Our target is a Mth938-like domain-containing protein from a Xanthomonadales bacterium: MQLVEQYSATQPPIDGIGDDWLSIGGRRWQESVMLAPERVEAWSCRQLDALDPAAFAAAIEIQPEVLLLATGTRLRFPSTALRMELQRQGLGLEVMDHRGAARTYNLLVSEGRRVVALFLIEPTDSRQ

We began with this 79-residue minibinder: SETREERRRKEARSWKIVQVSFSVADRKGAETKEELLSALKKNFKKVGLGNNKDLFEFVDENADEIFKAYEEFRRELRQ

Predicted starting complex, target first:
Amino acid sequence: MQLVEQYSATQPPIDGIGDDWLSIGGRRWQESVMLAPERVEAWSCRQLDALDPAAFAAAIEIQPEVLLLATGTRLRFPSTALRMELQRQGLGLEVMDHRGAARTYNLLVSEGRRVVALFLIEPTDSRQ
Amino acid sequence: SETREERRRKEARSWKIVQVSFSVADRKGAETKEELLSALKKNFKKVGLGNNKDLFEFVDENADEIFKAYEEFRRELRQ
């Protein structure tokens, strides 16, 4: 049985990823993005140290089976205070680097799982 | 669509959304109940929840309880 109909109707896979961008549904994103069932939209968080619990409000509304946070080209973790607050709210957050999150997202979507993935894409002009 | 369990789940979800939004409201200087509700609703619109009628109704119907929880949140921050 093919998954083509599910793929085309609800949640397409990530079809490309680089250090400061990802591509999904043939569109390239060079800013932080939320990937969700029926939705791909800009995400307000632009730096990890500015991440606060309010950035997860849309994910809470969506009620995904899996919530992924991609923190960059290298794995980084949100602050302890943020992680404790999310745990207190019952949010299971899976933290990964960009490429790990992309592979995990594509696998889960191919299995028909409801996934929200929050990709933090920091501005390239801040690199030295 | 009108089961008690479905309503309970919607309310629990709305409560979580409100609680995670307290930090933004505090950063914006909300001190009164009216300021808190305004800050929460403004943030909901900003983050793509502006069409969630159940969430807005929940906030209006539970304003006193939400404000009490917000005061506790702020008190814990200062300790």

The site centred on a nonpolar, helical patch of the target: P53, A54, A57, A58 and I60. Around it lay acidic D52, E61 and E85, polar S44, Q63 and Q89, and basic R88. The binder met this surface with its first helix, from R13 to R27, and with a loop carrying L49 and N52.

Every structure here was modelled, and every effect on binding came from a computed interface score rather than an experiment. Each step started from the best design so far, which we'll call the working design. Residues belong to the binder unless I assign them to the target.

## Step 1: Q19M and V20L

Together, Q19M and V20L were predicted to weaken binding greatly. Both sat in the first helix. M19 rested against target Q89, as glutamine had. L20 kept most of valine's contacts but lost target A57, and R13 came away from target E61. Leucine may have fitted the patch poorly, though this step couldn't separate the two substitutions.

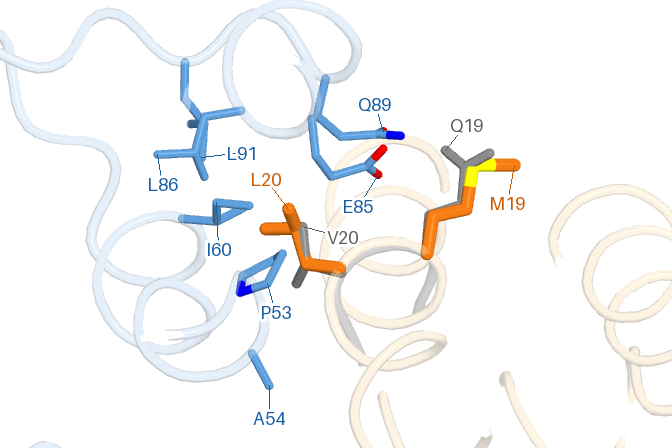
Q19M and V20L near target P53, I60 and Q89, with old side chains in gray, new ones in orange and target residues in blue. Only one of the repeated predictions is pictured each time, with dashes for its possible hydrogen bonds; some don't hold up in repeat predictions, and the text doesn't count them.

## Step 2: A30V

A30V scored about level with the working design and was left out. Neither side chain at this loop position touched the target steadily. V24 lost contact with target A54, at no evident cost.

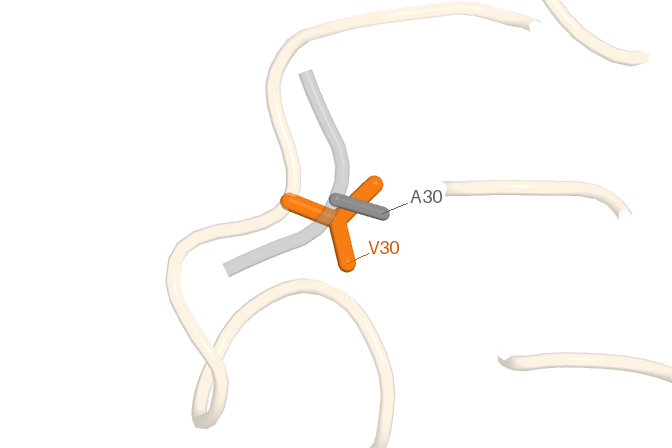
A30V, with no target residue near enough to draw.

## Step 3: S23R and L49E

With S23R and L49E, the design was far less likely to bind, by the model. It couldn't be placed reliably, so we have only the old contacts to go on. S23, in the first helix, had grazed target D52 and P53, while L49 had covered target A57, A58 and E61. Glutamate would put a negative charge beside that acidic residue, a plausible penalty, though the bulky arginine may also have mattered.

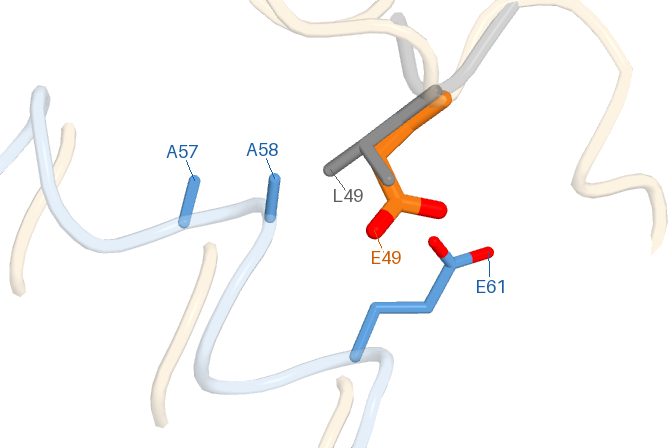
L49E laid onto the earlier pose, beside target A57, A58 and E61.

## Step 4: V20L

On its own, V20L was inferior by the score. Again position 20 lost target A57 and R13 lost target E61, suggesting that compact valine suited this spot better. The drop was smaller than in step 1, so Q19M had probably added to that loss.

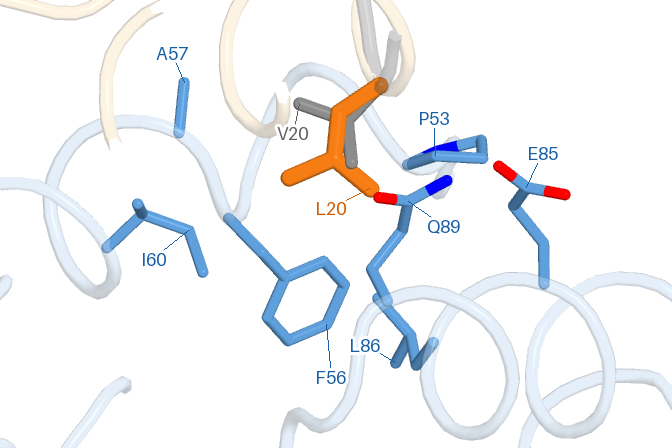
V20L among target P53, F56, A57, I60 and Q89.

## Step 5: Q19N

Q19N was expected to enhance affinity, and it entered the working design. Asparagine kept the amide on a side chain one carbon shorter. Where glutamine had leaned on target Q89, it only brushed target E85 and Q89. These contacts didn't explain the gain.

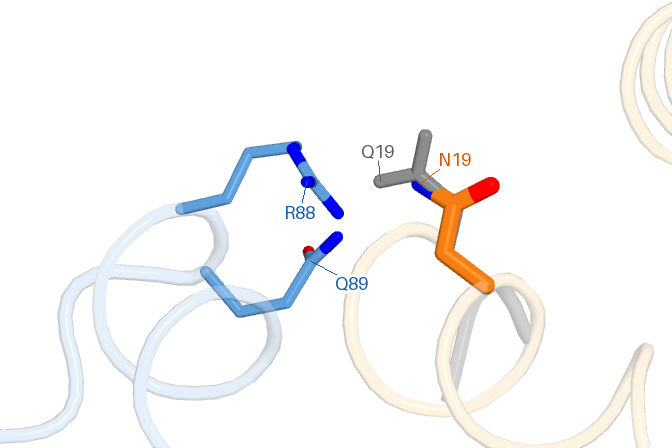
Q19N beside target R88 and Q89.

## Step 6: S38A

S38A left predicted binding essentially unchanged and wasn't kept. It removed a hydroxyl from the second helix, at a position with no lasting target contact before or after.

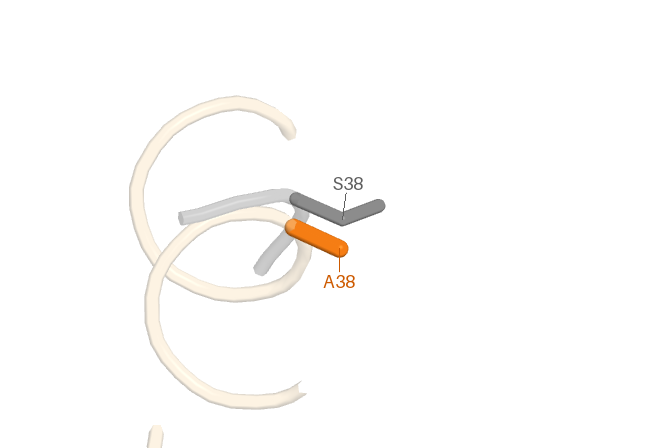
S38A, too far from the target for any of its residues to appear.

## Step 7: E61S and E76R

The pair E61S and E76R scored above the working design, and both were carried forward. In the third helix, the binder's own position 61 stayed out of the interface. Position 76, previously unengaged, now formed a salt bridge with target E85, although it also came near the positive target R88. Meanwhile, L49 lost target A58. The bridge may have helped, but neither substitution was tested alone.

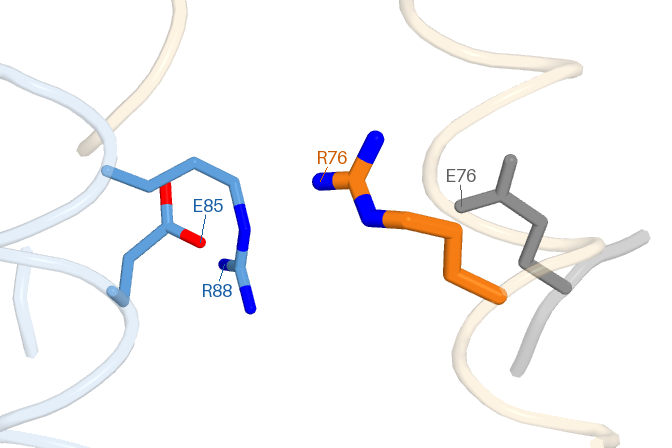
E76R with target E85 and R88.

## Step 8: V24P and R27K

Combining V24P with R27K was expected to reduce affinity sharply. No dependable complex emerged. Previously, V24 had touched target A54, and R27 had paired with target D52. Proline lacks the backbone hydrogen that a helix relies on, so it may have distorted the main binding helix.

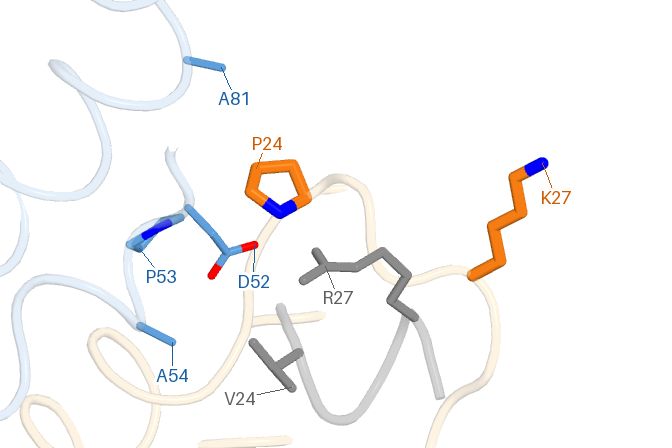
V24P and R27K superimposed on the earlier pose, near target D52, P53 and A54.

## Step 9: R27K and N43T

R27K, this time with N43T, was predicted to strengthen binding, and both joined the working design. Lysine preserved the salt bridge to target D52. T43, in the second helix, only skimmed target A54, as asparagine had, and V24 shifted from target A54 to target D52. The source of the gain remained unclear, but the tolerance for lysine pointed to proline as the trouble in step 8.

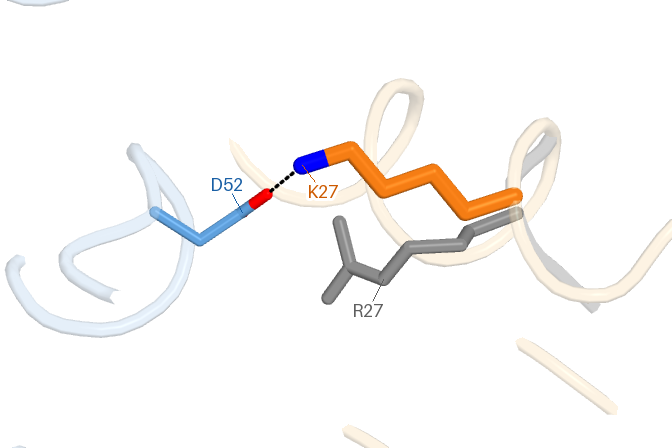
R27K next to target D52.

## Step 10: K16E and R76E

Two charge reversals, K16E and R76E, scored far below the working design. E16 still lay against target I60 but lost lysine's hydrogen bond to the backbone of target Q89, a bond a carboxylate cannot donate. Also gone were R13's hydrogen bond to target Q63 and the links from S23 and K27 to target D52. R76, by then near target R88 without its salt bridge, gave way to a glutamate with no stable contact. Extra negative charge probably suited this acidic site badly.

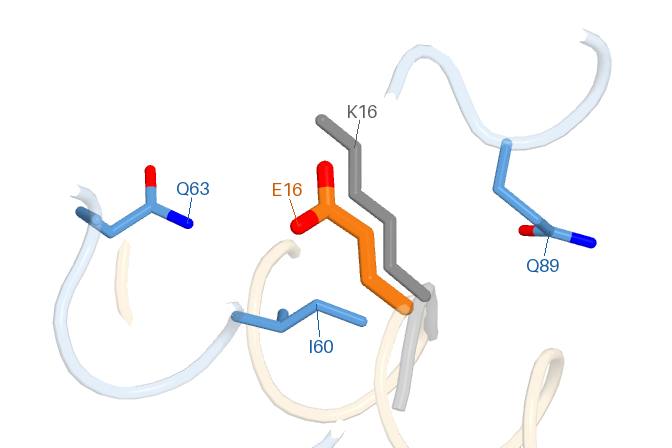
K16E near target I60, Q63 and Q89.

## Step 11: L49A and R76Q

By the score, L49A with R76Q was greatly inferior. Leucine had spanned target A57, A58 and E61, whereas alanine scarcely reached target A57 and E61. Position 76 left the vicinity of target R88. I17 and V47 picked up contacts with the target's alanines, but V20 lost target A57. As in step 3, losing leucine's nonpolar bulk was a likely cause, though it wasn't isolated.

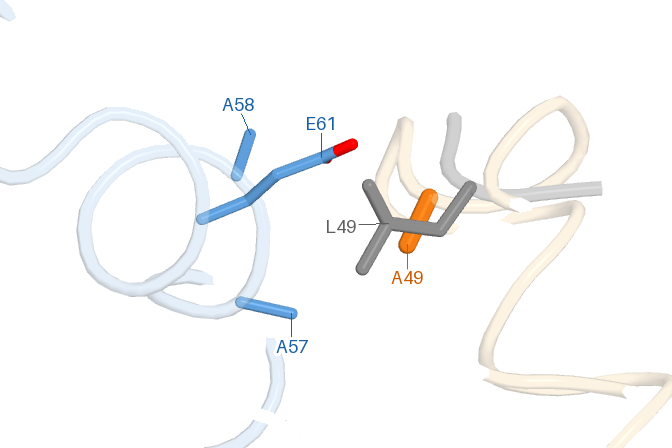
L49A facing target A57, A58 and E61.

## Step 12: V24A and L77A

V24A and L77A left the design about as likely to bind, by the model, and neither was adopted. Valine had rested on target D52, while A24 made only glancing contact with target D52 and A54. Position 77, in the third helix, remained unengaged. New contacts, K16 with target Q89 and S23 with target P53, may have offset any loss.

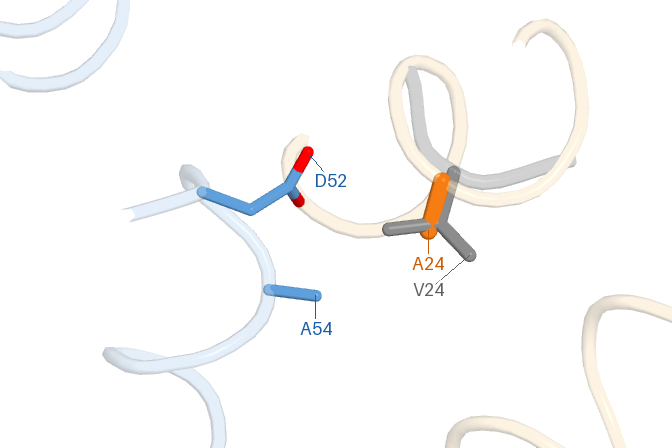
V24A beside target D52 and A54.

## Step 13: N52E

The single substitution N52E was predicted to weaken binding severely. The loop's asparagine had hydrogen-bonded to target E61. Glutamate held no steady contact, and the binder shifted on the target. Replacing a hydrogen-bond donor with a like charge probably released an anchor.

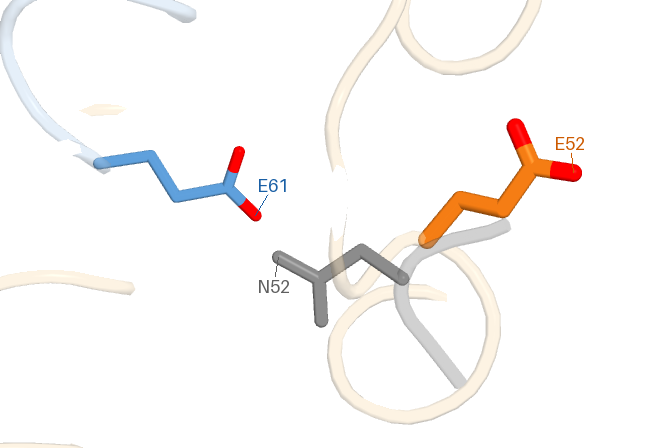
N52E on the binder, with target E61.

## Step 14: V24L and K27T

The model rated V24L with K27T much less likely to bind. It gave no trustworthy arrangement of the complex. Both old residues had engaged target D52. Threonine, short and neutral, couldn't supply lysine's salt bridge, and the larger leucine may have crowded the same spot.

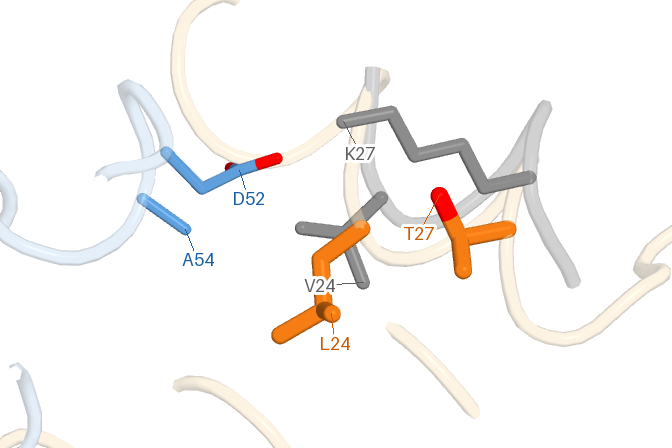
V24L and K27T overlaid on the earlier pose, near target D52 and A54.

## Step 15: K46S and N52D

K46S with N52D was expected to reduce affinity substantially. Serine gave up a faint contact between the second helix and target S44. The binder's new D52 sat close to target E61, acid against acid, where there had been a hydrogen bond. R76 regained its bridge to target E85 and touched target R88, without rescuing the design. Given step 13, the acid at position 52 was the likelier cause.

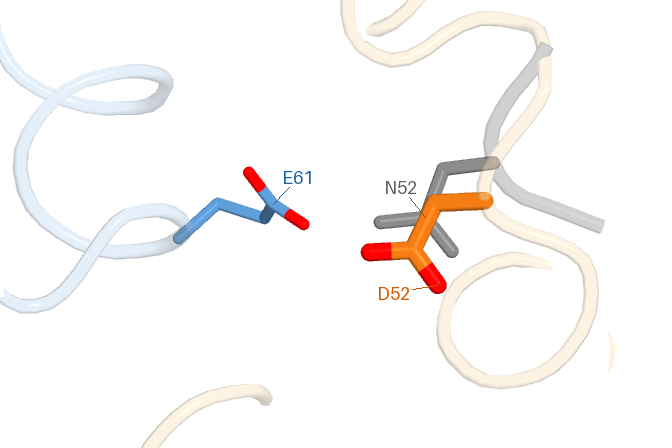
The binder's N52D beside target E61.

## Step 16: V20G and R76H

V20G and R76H together scored far below the working design. The binder's placement became uncertain. R76 had merely neighboured target R88, but V20 had nestled among target P53, A54, A57 and I60, with a backbone hydrogen bond to that A54. Glycine would strip away the packing and could loosen the helix, making it the stronger suspect.

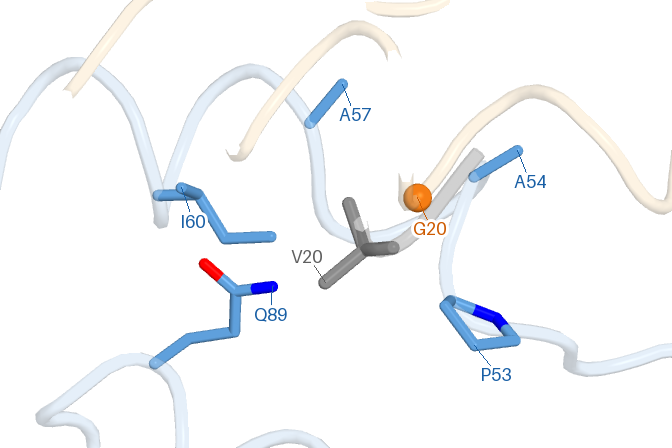
V20G placed on the earlier pose, among target P53, A54, A57 and I60.

## What this target wants

The best design came from step 9, carried Q19N, R27K, N43T, E61S and E76R, and scored far above the start: SETREERRRKEARSWKIVNVSFSVADKKGAETKEELLSALKKTFKKVGLGNNKDLFEFVDSNADEIFKAYEEFRRRLRQ

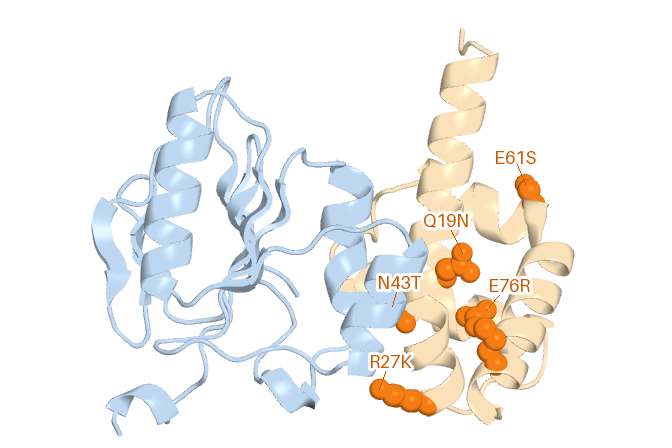
The final complex, with the target in pale blue, the binder in pale orange and side chains that differ from the start as orange spheres.

So what did the predictions favor? At the centre, they favored nonpolar side chains of fitting size: valine at 20 on the target's proline, alanines and isoleucine, flanked by I17 and a leucine at 49. Around that core, they favored donors and positive charges: K16 for the backbone of target Q89, R13 for target Q63, N52 for target E61, and S23 with lysine or arginine at 27 for target D52.

The predicted gains came at the edges, and only asparagine at 19 earned its credit alone. Arginine at 76 arrived in a favorable pair, but its salt bridge was absent from the final model. The predictions argued against leucine at 20 and acid at 52. From paired substitutions, and so less surely, they also argued against acids at 16 or 49, trimming 20 or 49, removing the charge at 27, and putting proline in the binding helix.